Reading a Nanobody Interface: Two Swaps at a Time on a Copper Chaperone

The target, a copper chaperone from Bryobacterales (possibly one domain of it): MSKTEMRLELLRPLDEVLAARMVRAHSIYGLLRLAPEASGQALRVTFDATRLTEQDVVSALRRAGLPVSLPRPSAVPNPA
The starting binder, a nanobody: QVQLVESGGGLVQAGDSLRLSCAASGLIFFAYTMGWFRQAPGREREFVASISVTGTTRYGTDSVKGRFAISRDNAKNTMYLQMNSLKPEDTAVYYCAAIEVLTIGGEYDYWGQGTQVTVSS

In silico complex, binder last:
């Protein structure tokens, strides 16, 4: 098992509806911990990197109804 | 800083009722499962009750389930334990605890200082 932590941004602030959806994540194989940041703007995720990639984690949490995305690297302003 | 502060303990007689409160700060309260534990002198800490983010309740024993009711008020960042038909065997220090939605192993992350409940016969 290779524990990996990552930060996922929420596309909207955490509320009671989204917190209830976090319960659905309990059944995701390889997901070890899911914790809200105090700001309510992000989730901190611990997962088994021998079983899941970062993209697998994002996809699984989205299927559970959580509007997460990887933090963007520095954005380059580019129309298009 | 997460703080959990219990209140409402005291000395009561068998058959009485008592309501414990746990005031929480420094966490996003509605995103935590909250629980009550108790410890009598010379005994291991035991699970009393929990309430999930969706309001699902669980109780440690059938004796507690019929007499105790856990609840939460997310607007006030407060959890309650209503204790009815108290018995001398309920005498213990009662602890409030909080756990993140998903934690493998099931251990509570944050704990209060405890409030004493004493039930005389």
């Amino acid at each position: 098992m290779s524990k990996t932590e990552m930060r996922l941004e929420l596309l909207r602030p955490l509320d009671e509806v989204l917190a209830a959806r976090m319960v659905r994540a309990h059944s995701i194989y390889g997901l070890l911990r899911l914790a809200p940041e105090a700001s309510g703007q992000a989730l901190r995720v611990t997962f088994d990197a021998t079983r899941l990639t970062e993209q697998d984690v994002v996809s699984a949490l989205r299927r559970a109804g959580l509007p997460v995305s990887l933090p963007r690297p520095s954005a380059v302003p580019n129309p298009a | 800083q997460v703080q959990l502060v219990e209140s409402g303990g005291g000395l009561v007689q068998a058959g009485d009722s008592l309501r414990l409160s746990c005031a929480a700060s420094g966490l996003i309260f509605f995103a935590y499962t909250m629980g009550w534990f108790r410890q009598a002198p010379g005994r291991e800490r035991e699970f009393v009750a929990s309430i999930s983010v969706t309001g699902t309740t669980r109780y440690g024993t059938d004796s507690v389930k019929g007499r105790f009711a856990i609840s939460r008020d997310n607007a006030k960042n407060t959890m309650y334990l209503q204790m009815n038909s108290l018995k001398p065997e309920d005498t213990a220090v009662y602890y409030c605890a909080a756990i993140e939605v998903l934690t493998i192993g099931g251990e509570y992350d944050y704990w209060g200082q405890g409030t004493q409940v004493t039930v005389s016969s």

Copper chaperones carry copper ions to partner proteins. The site on this one mixes helix, strand and loop. Much of it is greasy, with Leu14, Ala19, Ala20, Met22, Val23, Leu32, Leu34 and Pro36, but it also holds the acidic Glu16 and the basic Arg33. Nothing here was tested at the bench: the structures and every verdict on binding are a model's predictions. Residues are counted straight along each chain, not by an antibody numbering scheme.

The nanobody reaches the site mainly with its three loops, CDR1, CDR2 and CDR3. Each round makes two swaps in the best design so far, called the template, and the pair is kept only if the new design ranks higher. Try to guess each result before reading on.

What happens when CDR3 takes E100R and L102M together? In the template, the binder's Glu100 forms a salt bridge with the target's Arg33 and rests on Ala35. Its Leu102 lies against the target's His26, Leu31, Leu32, Arg33 and Leu34, and pairs backbone to backbone with Leu34. Predicted affinity is lower, so the template stays. The model no longer places the binder with confidence, so no new contacts can be read. One likely reason is charge: arginine at 100 would bring a second positive group towards the target's Arg33.

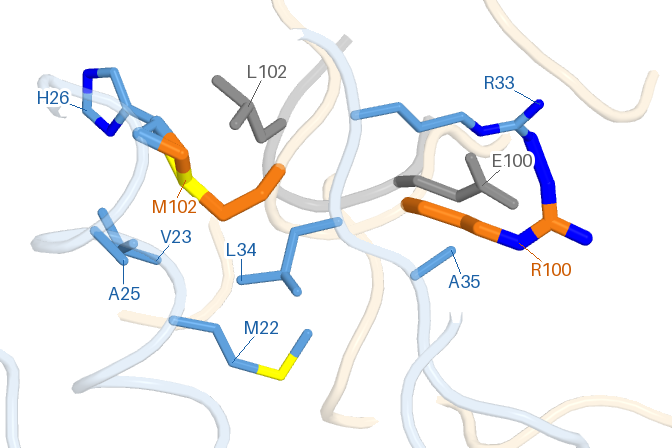
Close-up of E100R and L102M, with the old side chains gray, the new ones orange and target residues including His26, Arg33, Leu34 and Ala35 blue. The close-ups each come from a single predicted structure, whose polar contacts are dashed; the text follows the consensus of the predictions, so the two can differ.

How does the design respond to F30L in CDR1 with V53L in CDR2? The binder's Phe30 sits on the target's Leu14, Asp15, Glu16 and Ala19, while Val53 only grazes Ala19, Ala20 and Val23. The modelled interface deteriorates, and the template is unchanged. Again the placement is too uncertain to show contacts. Leucine is greasy too, but smaller than phenylalanine, so it may fill the space at 30 less well.

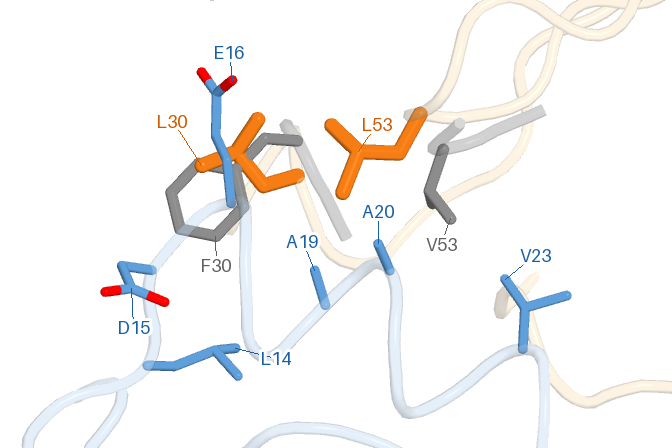
Close-up of F30L and V53L, the variant laid onto the earlier design's pose, with target residues including Leu14, Glu16, Ala19 and Val23.

What do I28E and T54K do? The binder's Ile28, in CDR1, packs against the target's Leu14 and Ala38; Thr54, in CDR2, touches Ala20. The new design is less likely to bind, by the model, and is set aside. No reliable pose remains to compare. Glutamate probably suits position 28 poorly, since it puts a charge where a greasy side chain met greasy neighbors.

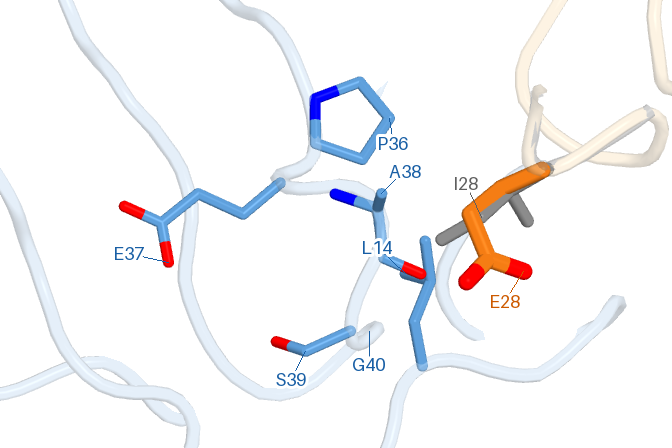
Close-up of I28E, the variant laid onto the earlier design's pose, with target residues including Leu14, Pro36 and Ala38.

Can CDR3 accept V101T and I104G? The binder's Val101 packs on the target's Met22 and Val23. Ile104 leans on Leu32 and pairs with it backbone to backbone. Predicted binding is about the same, so the template is not replaced. Thr101 now hydrogen-bonds to the target's Arg33 and packs on it, Gly104 merely brushes His26, and the binder's Val53 settles on Val23. The new contacts with Arg33 may offset the greasy ones that were lost.

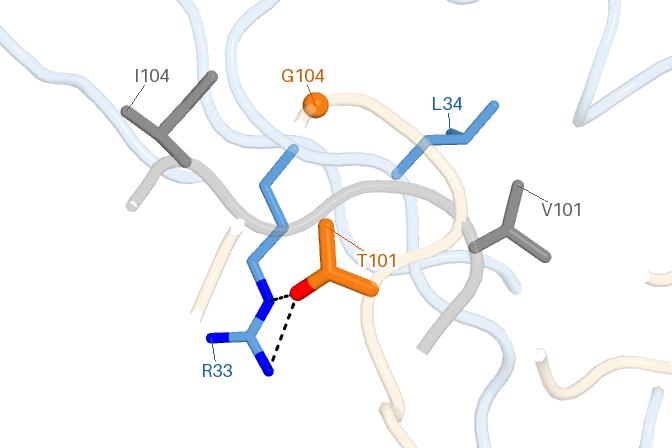
Close-up of V101T and I104G, the old binder laid onto the new pose, with target residues Arg33 and Leu34.

Next come F30N and E100Y: what should they do? Phe30 still covers the target's Leu14, Asp15, Glu16 and Ala19, and Glu100 still holds the salt bridge with Arg33 while touching Ala35. The pair ranks lower and is dropped. The model gives no dependable view of either new side chain. Tyrosine normally carries no negative charge to answer Arg33, which may be part of the loss, though F30N could be to blame as well.

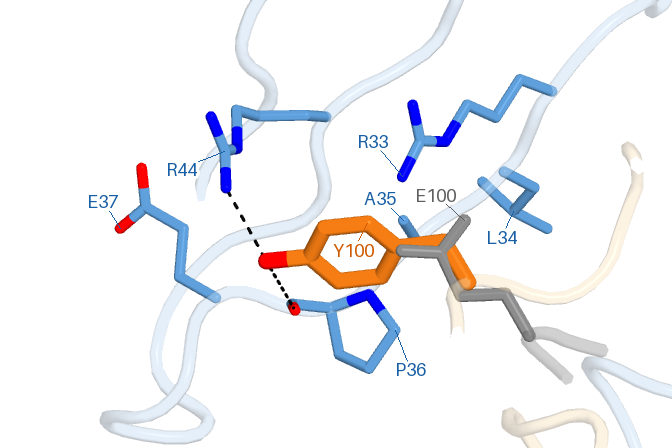
Close-up of E100Y, with target residues including Arg33, Leu34, Ala35 and Pro36.

Now G55R in CDR2 and I99M in CDR3. Neither the binder's Gly55 nor its Ile99 has a steady contact with the target, so what can these swaps change? Predicted affinity is higher, and both swaps join the template. Arg55 forms a salt bridge with the target's Glu16, and the binder's Val53 now packs on Ala19. Met99 still touches nothing steadily. The attraction between opposite charges at 55 is a plausible source of the gain, but the two swaps were not tested apart.

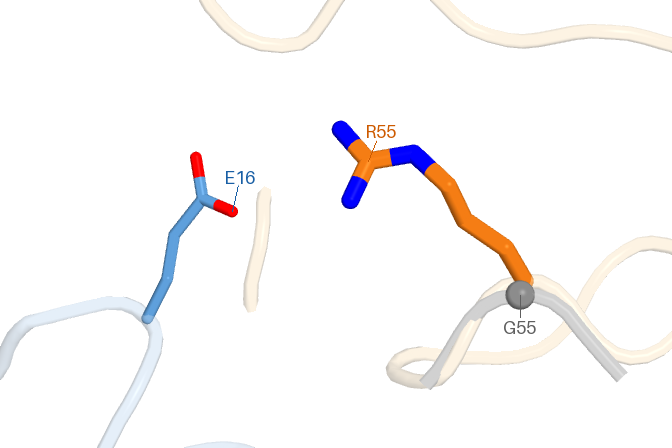
Close-up of G55R, with target residue Glu16.

Does Y32I combine well with E100R? The binder's Tyr32, in CDR1, packs on the target's Pro36, and Glu100 keeps its salt bridge with Arg33 and its contact with Ala35. Predicted binding is much weaker, and the template holds. Confidence in the pose is lost. Arginine at 100 again sets like charge against Arg33, a likely problem, although Y32I may contribute.

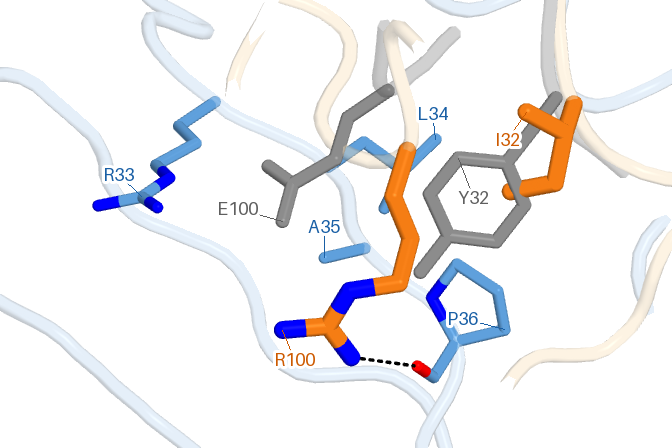
Close-up of Y32I and E100R, with target residues Arg33, Leu34, Ala35 and Pro36.

What of I28T and A31L, both in CDR1? The binder's Ile28 packs on the target's Leu14 and Ala38, and its small Ala31 just skims Leu14, Ala19 and Pro36. The design falls far down the ranking and is discarded. With no trustworthy pose, the contacts cannot say why. Leucine is bulkier than alanine and may not fit at 31.

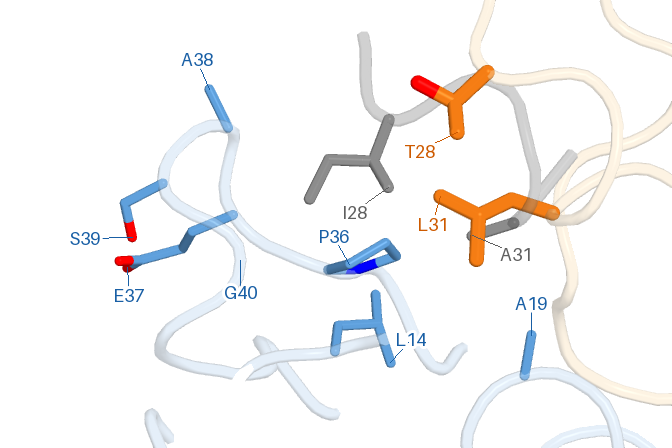
Close-up of I28T and A31L, with target residues including Leu14, Ala19, Pro36 and Ala38.

Would Y32I fare differently beside L102Q? Tyr32 rests on the target's Pro36, while Leu102 spans His26, Leu31, Leu32, Arg33 and Leu34 and pairs with Leu34 through the backbone. By the model, this version is less likely to bind, and the template remains. The pose is once more unclear. Isoleucine lacks tyrosine's aromatic ring, which may matter against Pro36, but the share of each swap is unknown.

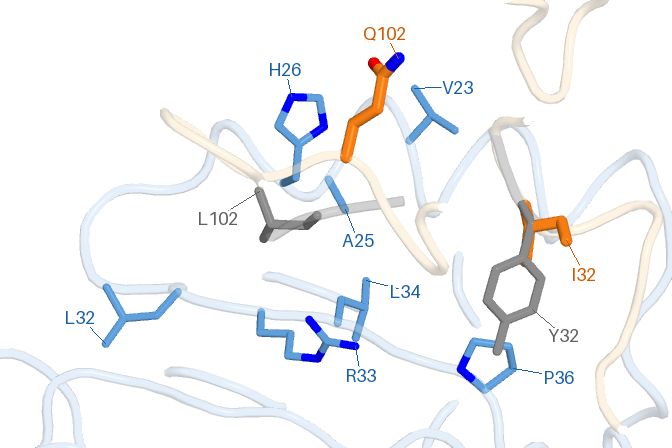
Close-up of Y32I and L102Q, with target residues including His26, Leu32, Leu34 and Pro36.

If position 32 keeps an aromatic ring, as in Y32W, and V101I is added, what follows? Tyr32 packs on the target's Pro36; Val101 packs on Met22 and Val23, and its backbone hydrogen-bonds to His26. The modelled interface deteriorates, so neither swap is kept. Trp32 has no steady contact with the target. Ile101 gains Ala19 alongside Met22 and Val23, yet the backbone bond to His26 is gone. Tryptophan may simply be too large for the spot beside Pro36.

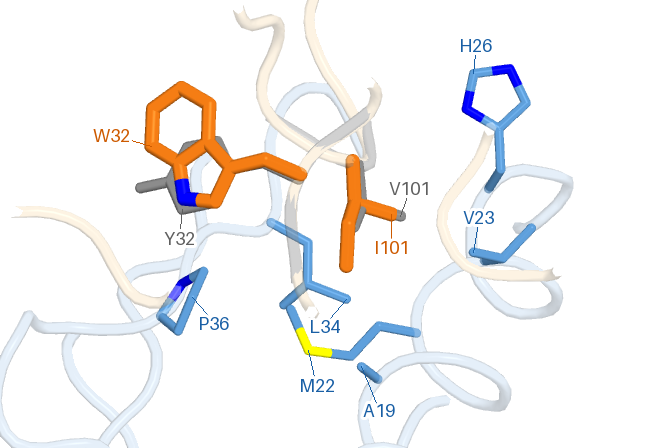
Close-up of Y32W and V101I, with target residues including Ala19, Met22, Val23 and Pro36.

How about I28T with F30R? The binder's Ile28 touches the target's Leu14 and Ala38, and Phe30 touches Leu14, Asp15, Glu16 and Ala19. Predicted affinity is far lower, and the template stands. No confident placement survives. Both swaps trade a greasy side chain for a polar or charged one, which probably suits this patch badly.

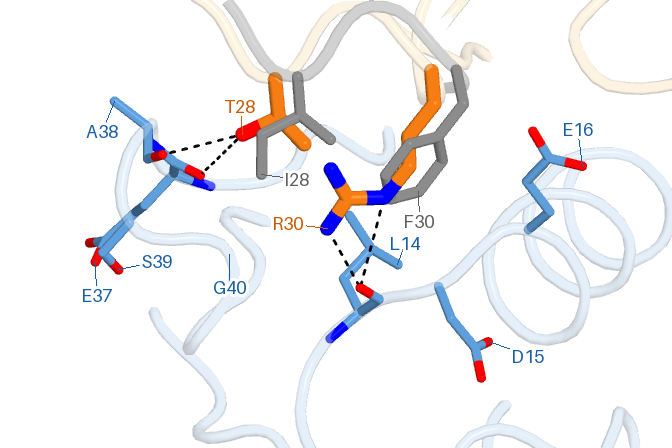
Close-up of I28T and F30R, with target residues including Leu14, Asp15, Glu16 and Ala38.

What should L102K and G106D do in CDR3? Leu102 has its broad contact with the target's His26, Leu31, Leu32, Arg33 and Leu34, plus the backbone pairing with Leu34; Gly106 touches nothing steadily. The design ranks far higher and becomes the template. Yet Lys102 sits close to Arg33, a like charge, and Asp106 makes no steady contact. Elsewhere, the binder's Ile28 adds Pro36 and Gly40, and Val101 adds packing on His26. These contacts do not readily explain so large a gain.

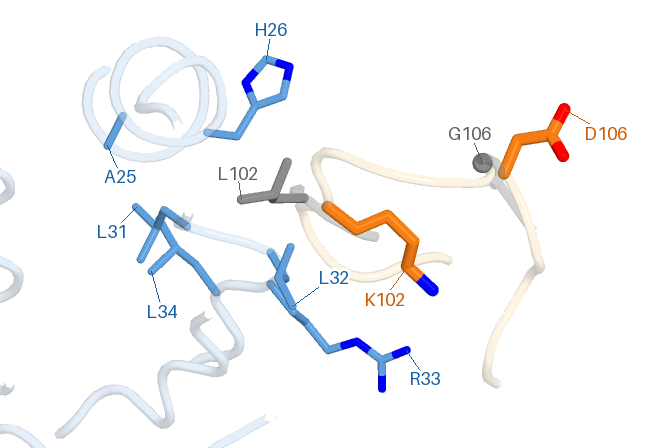
Close-up of L102K and G106D, with target residues including His26, Leu32, Arg33 and Leu34.

With Lys102 in place, what do F30H and K102R bring? Phe30 lies on the target's Leu14, Asp15, Glu16 and Ala19, and Lys102 is near Arg33. Predicted binding is weaker, and both are rejected. The His30 side chain hydrogen-bonds to the backbone of Leu14 and packs on Asp15 and Glu16, but its packing on Ala19 is gone. Arg102 packs on Arg33, still like charge beside like. Histidine is smaller and more polar than phenylalanine, which may cost greasy contact.

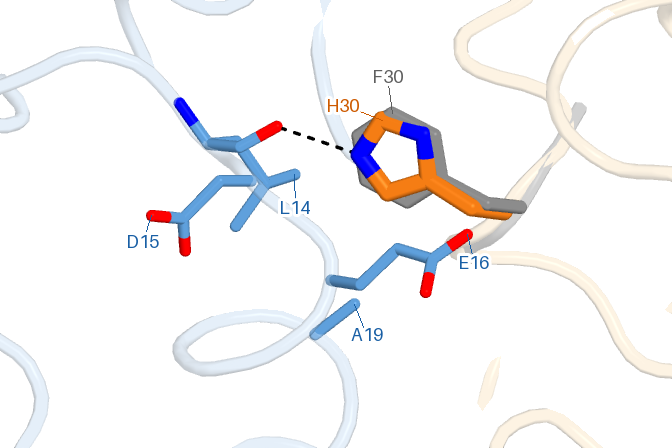
Close-up of F30H, with target residues Leu14, Asp15, Glu16 and Ala19.

What if K102L restores leucine while D109A removes an acid? Lys102 sits near the target's Arg33 without a favorable contact, and Asp109 barely meets that same arginine. The modelled interface improves, and the pair enters the template. Leu102 packs on Ala25, His26, Leu31, Leu32, Arg33 and Leu34 and pairs again with Leu34's backbone. Ile104 gains Lys3 and backbone pairing with Leu32, and Val101's backbone bonds to His26. In exchange, Ile28 loses Pro36, and Val53 loses Ala19 and Val23. Ala109 touches nothing steadily. Replacing a like charge with a greasy side chain probably helps, though D109A came with it.

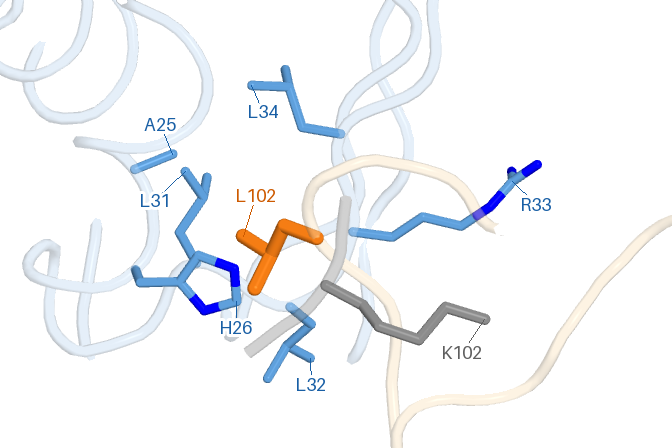
Close-up of K102L, with target residues including Ala25, His26, Leu32, Arg33 and Leu34.

Are two leucines, T103L and I104L, welcome next door? Thr103 just grazes the target's Leu32 and Arg33; Ile104 packs on Lys3 and Leu32 and pairs with Leu32's backbone. The design is much less likely to bind, by the model, and the template is kept. Leu103 packs on the target's His26, Ile28, Leu31 and Leu32 and takes over the backbone pairing, while Leu104 keeps only its packing on Leu32. Arg55 regains its salt bridge with Glu16, and Val53 regains Ala19 and Val23, but Val101 loses Val23 and its bond to His26, and Leu102 loses Ala25. The bulkier residue at 103 may disturb its neighbors.

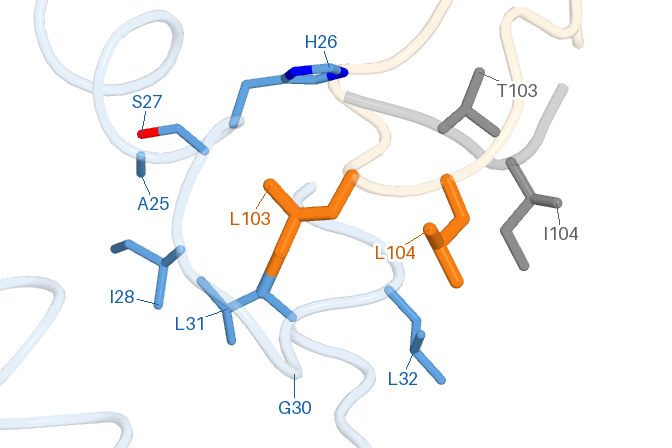
Close-up of T103L and I104L, the old binder laid onto the new pose, with target residues including His26, Ile28, Leu31 and Leu32.

And E100F with T103S? Glu100 holds the salt bridge with the target's Arg33 and packs on Ala35; Thr103 skims Leu32 and Arg33. Predicted affinity drops sharply, and the template is untouched. Phe100 packs on Arg33, Leu34 and Ala35, Ser103 grazes what threonine did, and Ile104 loses Lys3. Phenylalanine adds greasy contact but cannot replace the salt bridge, a likely cause of the drop.

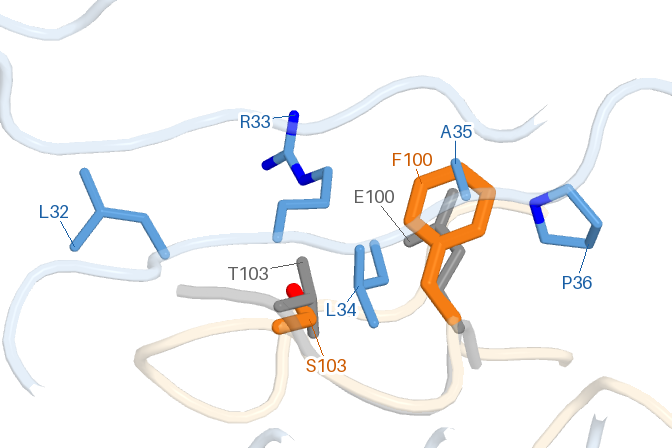
Close-up of E100F and T103S, with target residues including Leu32, Arg33, Leu34 and Ala35.

The best design is therefore the start plus G55R, I99M, G106D and D109A, with leucine back at 102. By the model, it ranks far higher than the start: QVQLVESGGGLVQAGDSLRLSCAASGLIFFAYTMGWFRQAPGREREFVASISVTRTTRYGTDSVKGRFAISRDNAKNTMYLQMNSLKPEDTAVYYCAAMEVLTIGDEYAYWGQGTQVTVSS

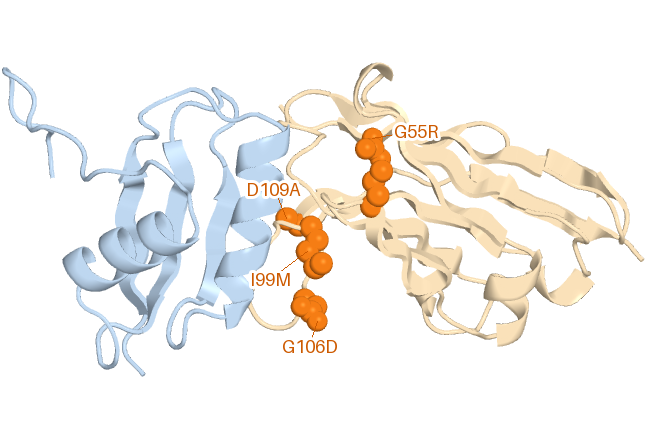
The whole final complex, target pale blue and binder pale orange, with the side chains that differ from the start shown as orange spheres.

What does this target want from a binder? The predictions favor an acid at 100 to meet the target's Arg33: arginine, tyrosine and phenylalanine there all ranked lower, though always with a second swap. They favor greasy side chains in CDR1, isoleucine at 28 and a large phenylalanine at 30, and tyrosine at 32 against Pro36. In CDR3, leucine at 102 makes the broadest contact, but its case is less clean, because lysine there came with a large gain beside G106D before leucine returned with D109A. Valine at 101 and isoleucine at 104 serve the final interface, yet V101T with I104G changed little, so their side chains may be less critical than they look.

Arginine at 55 can pair with Glu16, although that bridge is not steady in the final model. Met99, Asp106 and Ala109 touch nothing steadily, so their value remains unexplained. The predictions advise against positive charge at 100, polar or charged side chains at 28 and 30, and, more tentatively, added bulk at 31 or 103. More contacts alone do not promise a better predicted binder.